# Reading a binding surface: a helical minibinder on a condensation domain

The surface in question is a mostly nonpolar patch on a Streptomyces protein, the condensation domain-containing protein. One target helix supplies much of it, and a strand and several loops complete it. The binder is a 94-residue helical minibinder. Everything here, structures and outcomes alike, is computed: the verdicts on binding reflect predicted interface quality, and no experiment stands behind them.

Target sequence: MPETTQQKSHFAIVTAQTMTPSGPVLSTWTTGLTLPSTYTREQAFQAVMGEFVRTHPIMADHVILLFDLQRNEV

Starting binder sequence: LSAVVRWVLRMLRSMIRSAANLIAVTEDPKERAALEREKRGLTSIRRRIARRGEVTPEDVEELIAEATGMSEEDREVLREFLLELLEEEAAAAQ

Computed backbone of the complex, before any changes:
């Protein structure tokens, strides 16, 4: 049977580093997300990074080392 | 202020800014209202901690309750991390 699943329009990869009282933490986070076609690149960045911190508050005061956002195809 | 308290205040500031950024790009009124409530709750907690100069386990539970965007698994990880920081600080003060 063909698989029918929800498809996210975009896929994001974020690598970030933060300093905690327990020391440095480096993490790569990935997520699929659906972005309105009307979003600017800045709005898309805000949405991705907002969700990243909202789901991983330990990374709150981070430095971005890599941000890659592309359509979920290729 | 202790290193732990300063770090928790910075974490809360970033959580508040993250909520504000999401509000700016969220069109659904119900979702936006929920984010506004989260932002206000986190702001209140941050101000209280800053005024007292200390973080308590009750404060940890309150901020976890406000982080409605986190899964229960992620909330447990955050709770344990924060409570361990408080425990280590209390032990060092002895």
């Amino acid at each position: 049977m063909p698989e029918t699943t929800q498809q996210k329009s975009h896929f994001a990869i974020v690598t970030a580093q933060t300093m905690t009282p327990s020391g440095p933490v480096l993490s790569t986070w990935t997520t699929g997300l659906t972005l309105p076609s009307t979003y600017t690149r800045e709005q898309a960045f805000q949405a991705v990074m907002g969700e990243f911190v909202r789901t991983h508050p330990i990374m709150a005061d981070h430095v971005i080392l890599l941000f890659d956002l592309q359509r979920n195809e290729v | 202020l202790s290193a732990v308290v300063r770090w928790v205040l910075r974490m809360l500031r970033s959580m508040i800014r993250s909520a504000a950024n999401l509000i700016a790009v969220t069109e659904d009124p119900k979702e936006r209202a929920a984010l506004e409530r989260e932002k206000r709750g986190l702001t209140s907690i941050r101000r209280r901690i800053a005024r007292r100069g200390e973080v308590t386990p009750e404060d940890v539970e309150e901020l976890i309750a406000e982080a409605t965007g986190m899964s229960e698994e992620d909330r447990e990880v955050l709770r344990e991390f924060l409570l361990e920081l408080l425990e280590e600080e209390a032990a060092a003060a002895q």

On the target, the helix offers Ala47, Gly50, Val53 and Arg54. Around it lie Met19, Thr20, Pro21, Tyr39, Pro57, Ile58 and Ala60. Two charges stand out: positive Arg54 and negative Asp61.

The binder lays its first helix across most of this patch. Its fourth helix covers the target's prolines and Ile58, while Glu38 on helix 2 forms a salt bridge with target Arg54. Each variant below changes the incumbent, the best design so far. What would you expect each time?

## 1. Ser14 to Gly

Binder Ser14 sits on helix 1, where its side chain hydrogen-bonds to the backbone of target Ala60 and packs against that residue. What happens if glycine removes the side chain altogether?

Result: the substitution is predicted to boost binding by a large margin, and Gly14 is carried forward in the new incumbent. Yet contacts are lost: Gly14 only brushes Val53 and Ala60, and binder Met11 no longer packs on Ala60. The contact list does not explain the gain. Glycine's small size may relieve crowding here, but that is only an inference.

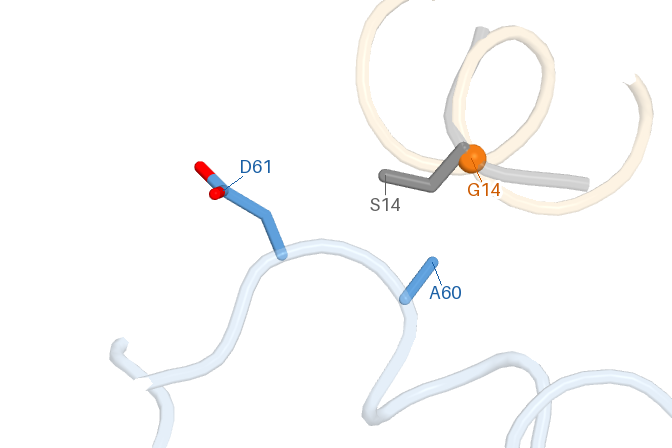
Ser14 to Gly near target Ala60 and Asp61, with the old side chain in gray, the new one in orange and the target's residues in blue. Throughout, dashed lines are the polar contacts of just the one model drawn; the text goes by what most predictions agree on, which may be fewer bonds.

## 2. Phe81 to Met

Binder Phe81, on helix 4, packs on target Thr20 and Ile58. Does this spot need an aromatic ring, or will a flexible nonpolar chain do?

Result: the modelled interaction is essentially unchanged, so the incumbent keeps Phe81. Met81 still packs on Ile58 but gives up Thr20, and neighboring Leu78 loses its contact with Pro57. Both side chains are nonpolar, which probably explains why the exchange costs so little.

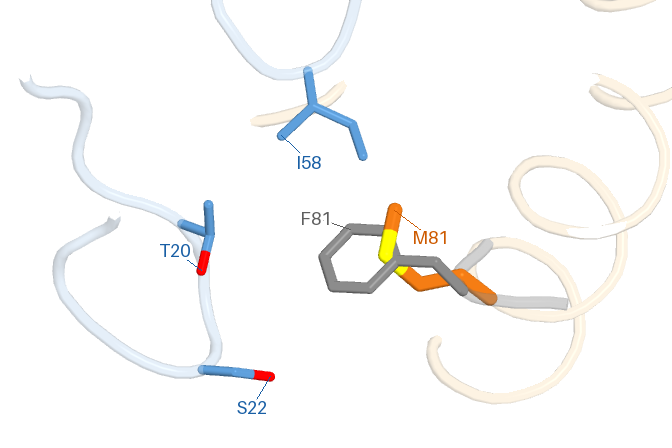
Phe81 to Met beside target Thr20, Ser22 and Ile58.

## 3. Leu35 to Ile and Leu78 to Lys

Two substitutions arrive together. Binder Leu35, on helix 2, packs on target Arg54; binder Leu78, on helix 4, packs on Pro57 and Ile58. Can the interface accept a reshaped side chain at one site and a positive charge at the other?

Result: the modelled interaction gets weaker, and the incumbent stands. Ile35 has no steady target contact, and Lys78 keeps only Ile58. Met11 gains Ile58 and Leu22 gains Ala47, but Ser18 loses its hydrogen bond to the backbone of Gly50. A charged lysine suits a nonpolar patch poorly, a likely factor, though the pair cannot be separated.

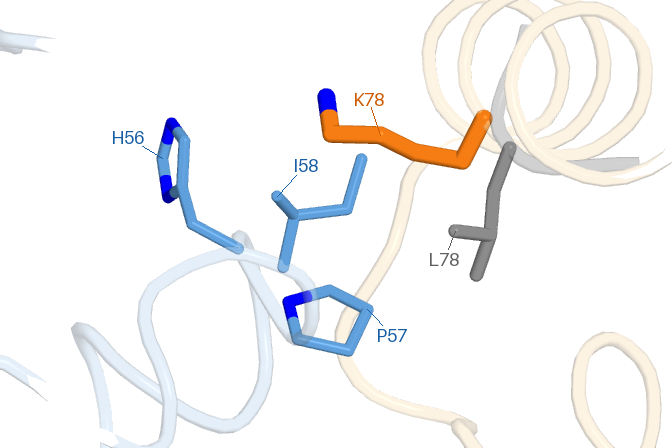
Leu78 to Lys beside target His56, Pro57 and Ile58.

## 4. Trp7 to Asn and Met15 to Tyr

Both sites are on helix 1. Binder Trp7 hydrogen-bonds through its side chain to the backbone of target Met19 and packs on Thr20, Pro21 and Ile58. Met15 packs on Pro57. What if the first becomes small and polar, and the second aromatic?

Result: this variant is predicted to diminish binding severely, so neither substitution is kept. The model no longer places the binder with confidence, which leaves no new contacts to interpret. Asparagine offers far less nonpolar surface than tryptophan, a plausible part of the loss, but Tyr15 may share the blame.

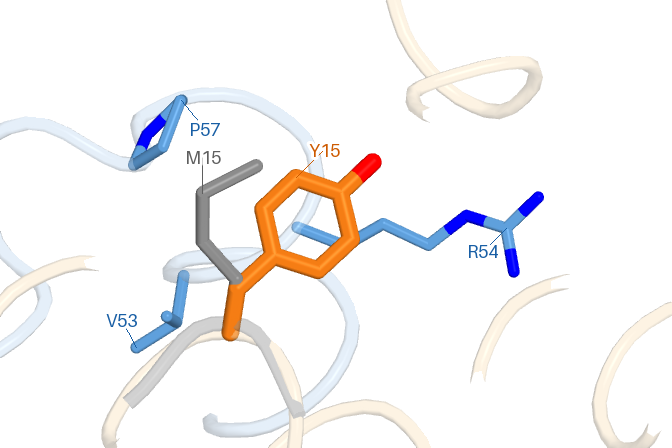
Met15 to Tyr near target Val53, Arg54 and Pro57.

## 5. Val4 to Gln and Glu38 to Met

Binder Val4, near the start of helix 1, just grazes target Pro21. Glu38, on helix 2, holds the salt bridge with target Arg54. How much rests on that charge?

Result: predicted binding falls steeply, and the incumbent is retained. The binder's placement becomes too uncertain for contacts to be read. Methionine has no charge with which to answer Arg54, so the missing salt bridge is a reasonable suspect. Gln4 came along too, however, and its share is unknown.

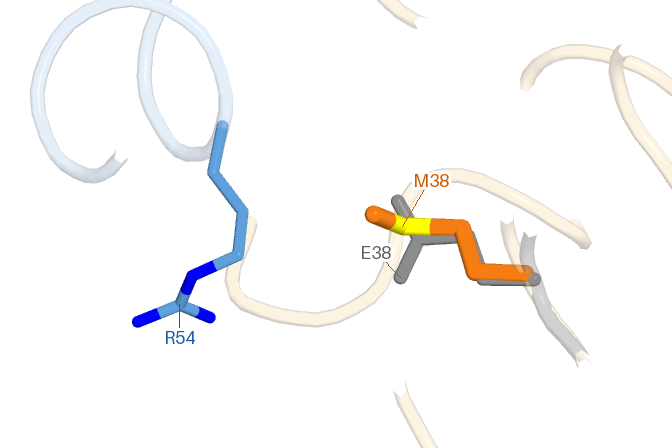
Glu38 to Met facing target Arg54.

## 6. Gly14 to Pro and Glu38 to Ala

The incumbent's Gly14 lies within helix 1 and lightly touches target Val53 and Ala60. Glu38 again pairs with Arg54. What follows if proline enters the helix while alanine replaces the acid?

Result: the modelled interaction gets much weaker, and both original residues stay. Once more, no trustworthy arrangement emerges. Proline tends to disrupt a helix, and alanine cannot form a salt bridge; either could contribute, and this variant does not say which matters more.

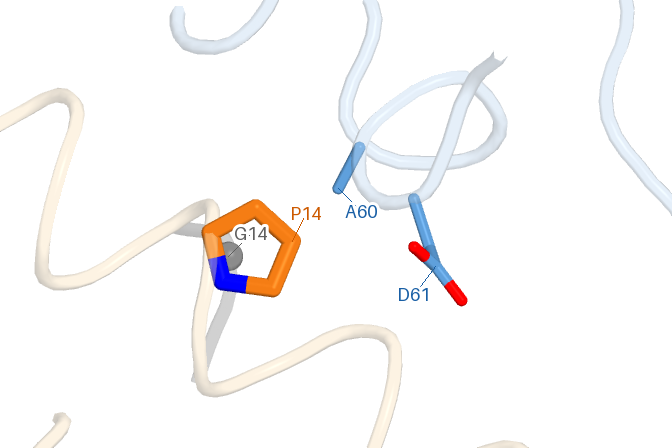
Gly14 to Pro near target Ala60 and Asp61.

## 7. Trp7 to Phe

Binder Trp7 combines a side-chain hydrogen bond to the backbone of Met19 with packing on Thr20, Pro21 and Ile58. Phenylalanine is also aromatic, but smaller and without a polar group. Is the ring alone enough?

Result: the substitution is predicted to diminish binding, a plain loss rather than a collapse, and Trp7 remains in the incumbent. Phe7 packs on Thr20 and Pro21 only. Elsewhere, Leu35 loses Arg54 and Leu78 loses Ile58. The missing hydrogen bond may contribute in this design, but these wider losses cloud the picture.

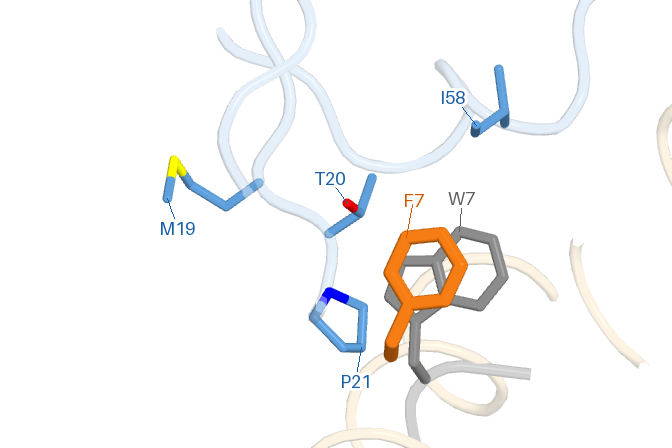
Trp7 to Phe beside target Met19, Thr20, Pro21 and Ile58.

## 8. Arg10 to Lys and Leu85 to Phe

Binder Arg10, on helix 1, forms a salt bridge with target Asp61. Leu85, on helix 4, packs on Pro21. Lysine preserves the positive charge and phenylalanine the nonpolar character, so do these milder exchanges pass?

Result: no, the predicted loss is large, and the incumbent is untouched. Lys10 still packs on Asp61, but the salt bridge is gone; Phe85 still packs on Pro21. The lost charge pairing is the clearest difference and a likely contributor, although the variant does not isolate it.

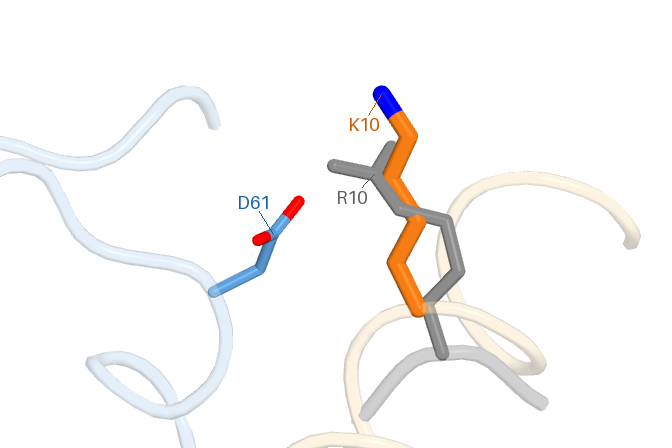
Arg10 to Lys facing target Asp61.

## 9. Leu22 to Met and Met70 to Leu

Here leucine and methionine trade places. Binder Leu22, on helix 1, packs on target Gly50 and Arg54, while Met70, in a loop, packs on Thr55 and Pro57. Does the interface notice?

Result: hardly at all. Predicted binding stays level, and the incumbent keeps its own residues. Met22 and Leu70 reproduce the contacts of the residues they replace. Similar size and nonpolar character probably make them interchangeable here.

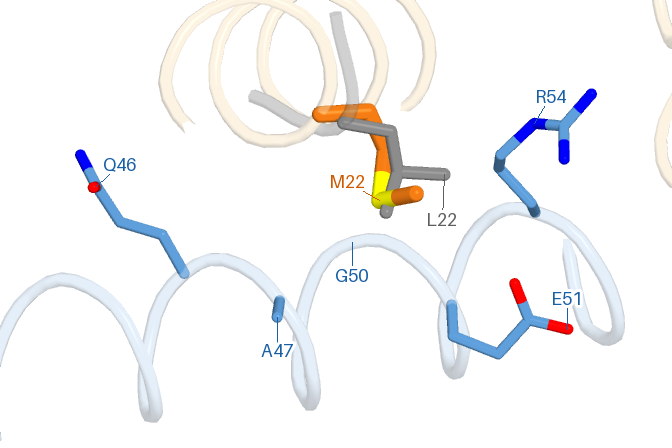
Leu22 to Met among target Gln46, Ala47, Gly50, Glu51 and Arg54.

## 10. Met15 to Val and Met70 to Gln

Binder Met15 packs on target Pro57; Met70 packs on Thr55 and Pro57. What if one side chain is shortened and the other made polar?

Result: the modelled interaction holds steady, so nothing is carried forward. Val15 still packs on Pro57. Gln70 keeps both its neighbors and adds a side-chain hydrogen bond to the backbone of Thr55. Against that, Val25 loses packing on Tyr39, and Thr68 loses its hydrogen bond to Arg54. These gains and losses may offset one another.

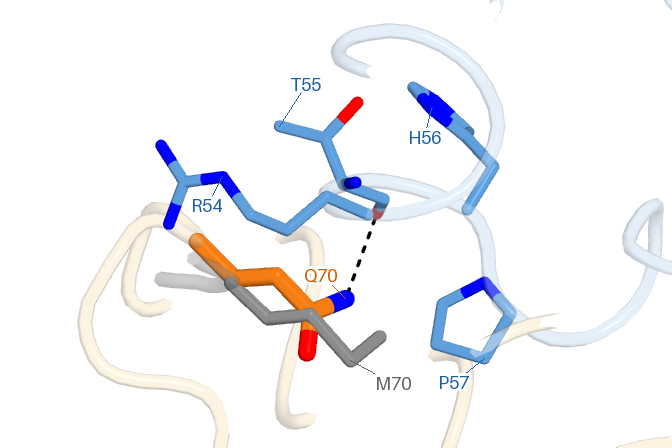
Met70 to Gln near target Arg54, Thr55, His56 and Pro57.

## 11. Ala24 to Ser and Leu78 to Phe

Binder Ala24, on helix 1, has no steady target contact. Leu78, on helix 4, packs on Pro57 and Ile58. Can a small polar group and a larger aromatic one find useful work?

Result: the pair is predicted to boost binding strongly, and both Ser24 and Phe78 enter the new incumbent. Ser24 hydrogen-bonds to target Gln46, Phe78 keeps Pro57 and Ile58, and Leu22 gains Ala47. An aromatic ring suits a nonpolar patch, and serine can pair with a polar neighbor. Both ideas fit, but the credit cannot be divided.

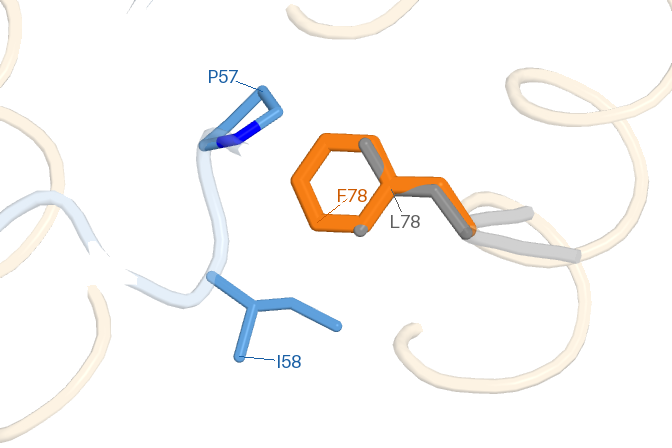
Leu78 to Phe against target Pro57 and Ile58.

## 12. Asn21 to Asp and Val25 to Ile

Both residues are on helix 1. Binder Asn21 packs on target Gln46. Val25 packs on Tyr39, Gln43 and Ala47, and its backbone hydrogen-bonds to Tyr39. Does a charge at one site, with a slightly longer side chain at the other, help?

Result: the modelled interaction gets stronger, a clear gain, and Asp21 and Ile25 are carried forward. Asp21 still packs on Gln46. Ile25 retains every earlier contact, including the backbone hydrogen bond, and adds Gln46, while Leu22 loses Ala47. Isoleucine's extra bulk may help, but Asp21's part remains unresolved.

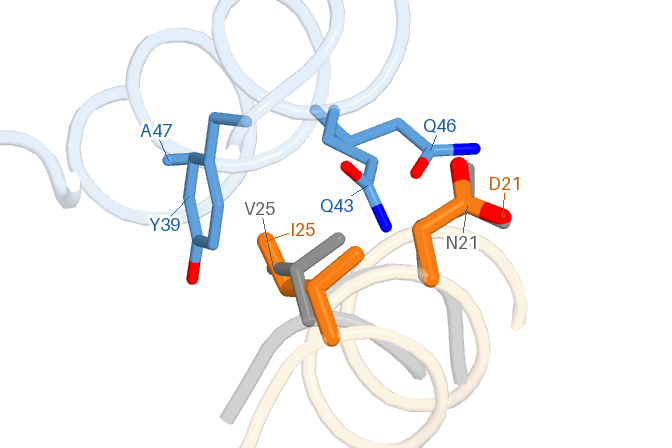
Val25 to Ile and Asn21 to Asp among target Tyr39, Gln43, Gln46 and Ala47.

## 13. Trp7 to Phe and Leu85 to Phe

In the current incumbent, binder Trp7 hydrogen-bonds to the backbone of Met19 and packs on Thr20 and Pro21. Leu85 packs on Pro21. What do two phenylalanines do against this background?

Result: they leave predicted binding about where it was, and the incumbent stands. Phe7 packs on Met19, Thr20, Pro21 and Ile58; Phe85 covers Thr20 and Pro21; Met11 gains Ile58. The added nonpolar packing may compensate for the lost hydrogen bond.

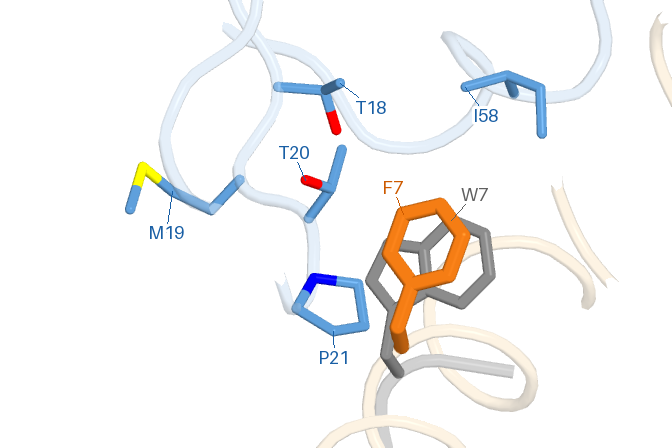
Trp7 to Phe among target Thr18, Met19, Thr20, Pro21 and Ile58.

## 14. Met70 to Arg and Phe81 to Tyr

Binder Met70 packs on target Thr55 and Pro57, and Phe81 packs on Thr20 and Ile58. How does the site receive a positive charge in the loop and a hydroxyl on the ring?

Result: poorly, with a large predicted drop, so both substitutions are discarded. Arg70 now packs on target Arg54, Tyr81 keeps only Ile58, and Thr68 loses its hydrogen bond to Arg54. Two positive charges side by side tend to repel, a likely contributor, though Tyr81 is not cleared.

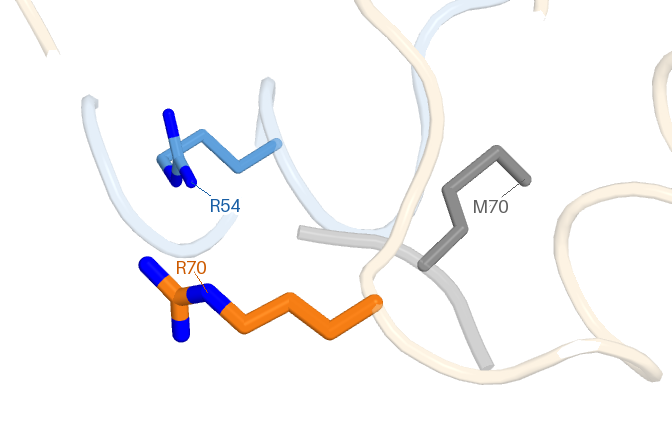
Met70 to Arg near target Arg54, with the old binder laid onto the new pose.

## 15. Ser24 to Asp and Glu38 to Ser

Binder Ser24 now only skims target Gln46, while Glu38 keeps its salt bridge with Arg54. What if a negative charge appears at the first site and disappears from the second?

Result: the variant is predicted to diminish binding drastically, and the incumbent remains. The model gives no dependable placement, so new contacts cannot be described. Serine is uncharged and cannot replace glutamate's salt bridge, which may well matter; the effect of Asp24 stays hidden.

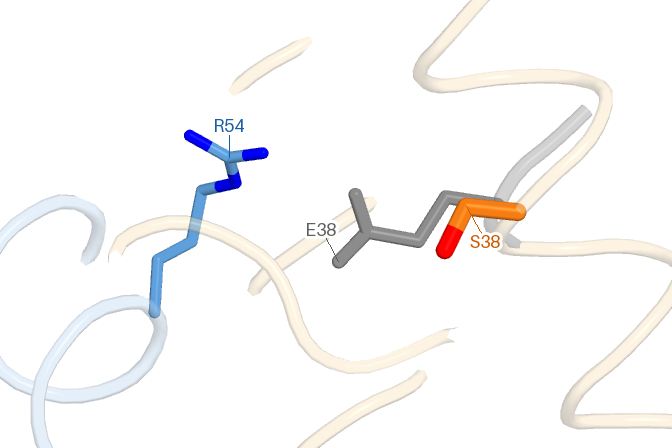
Glu38 to Ser near target Arg54, with the variant laid onto the earlier design's pose.

## 16. Trp7 to Phe and Glu84 to Arg

Binder Trp7 has its hydrogen bond to the backbone of Met19 and its packing on Thr20 and Pro21. Glu84, on helix 4, has no steady target contact. Does reversing a charge away from the contacts alter the answer?

Result: there is no meaningful predicted change, and the incumbent stays. Phe7 packs on Met19, Thr20 and Pro21, and Arg84 is as uninvolved as Glu84 was. Preserved aromatic packing probably accounts for the tolerance at position 7.

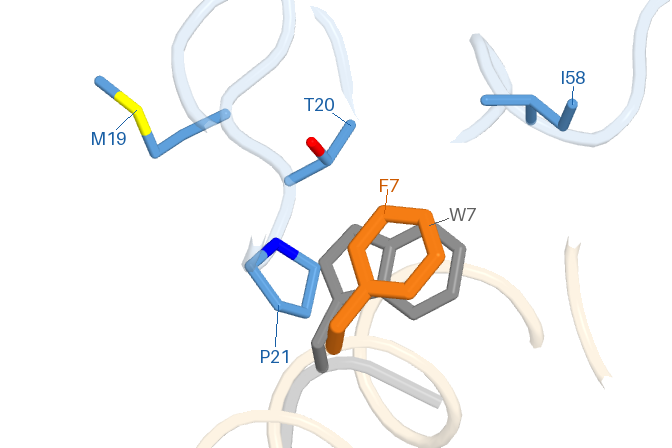
Trp7 to Phe beside target Met19, Thr20, Pro21 and Ile58.

## 17. Trp7 to Phe

Now the substitution stands alone in the current incumbent. Trp7 touches the same three target residues, Met19 through the hydrogen bond and Thr20 and Pro21 through packing. Is the smaller ring sufficient by itself?

Result: predicted binding is roughly equal, so Trp7 keeps its place. Phe7 packs on Met19, Thr20 and Pro21. The same exchange weakened an earlier incumbent, so its cost depends on the surrounding design; the contacts do not show exactly why.

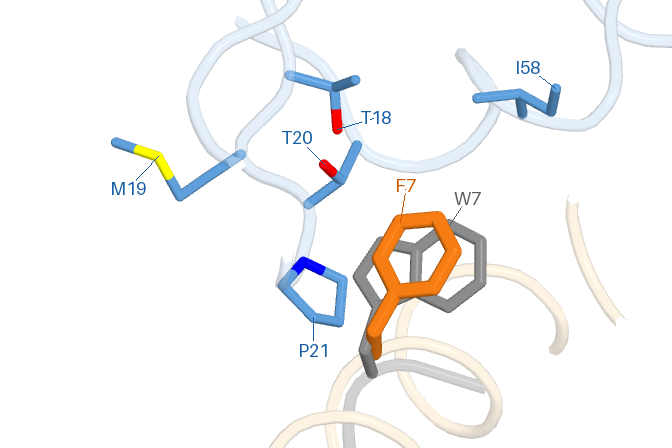
Trp7 to Phe among target Thr18, Met19, Thr20, Pro21 and Ile58.

## 18. Leu85 to Lys

Binder Leu85, on helix 4, packs on target Pro21. Would a long, positively charged side chain be a burden here?

Result: the modelled interaction neither gains nor loses noticeably, and Leu85 is retained. Lys85 exchanges the proline contact for a hydrogen bond to target Ser22, while Trp7 loses its hydrogen bond to the backbone of Met19. A polar partner within reach may help lysine fit.

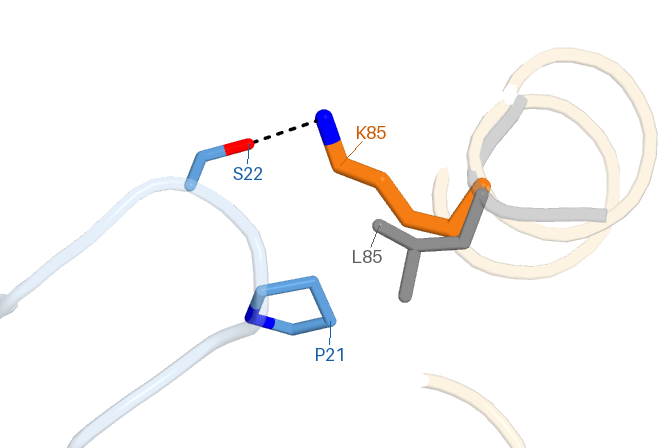
Leu85 to Lys near target Pro21 and Ser22.

## Where the design ends

The overall best is the incumbent carrying Gly14, Asp21, Ser24, Ile25 and Phe78. Its predicted binding is far stronger than the starting design's, and its modelled interface is confident.

Final binder sequence: LSAVVRWVLRMLRGMIRSAADLISITEDPKERAALEREKRGLTSIRRRIARRGEVTPEDVEELIAEATGMSEEDREVFREFLLELLEEEAAAAQ

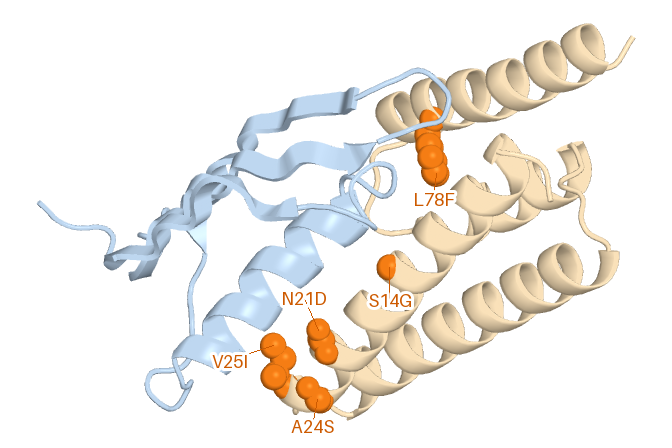
The whole final complex, with the target in pale blue, the binder in pale orange and the side chains that differ from the start as orange spheres.

## What this target wants from a binder

The predictions favor a nonpolar helix 1 with a few well-placed polar groups. Position 7 wants an aromatic: Trp is the safer choice, and Phe serves equally well only in the later design. Position 14 favors Gly, the one gain here that belongs to a single substitution. Position 15 accepts Met or Val, and position 22 Leu or Met. Ile25 reaches along Tyr39, Gln43, Gln46 and Ala47, though its benefit arrived together with Asp21.

Charges should answer the target's own. Arg10 faces Asp61, and Lys in its place accompanied a large loss. Glu38 faces Arg54, and Met, Ala and Ser there all accompanied collapse. Each of these changes had a partner, so the case is strong but not isolated.

Against Pro57 and Ile58, Phe78 looks favorable, though it came with Ser24; Lys78 appeared in a weaker pair. Position 81 takes Phe or Met. Position 70 tolerates Met, Leu or Gln, while Arg near Arg54 is best avoided. Position 85 is forgiving, since even Lys is neutral there. Finally, the predictions advise against proline within helix 1 and against giving up the charge at position 38.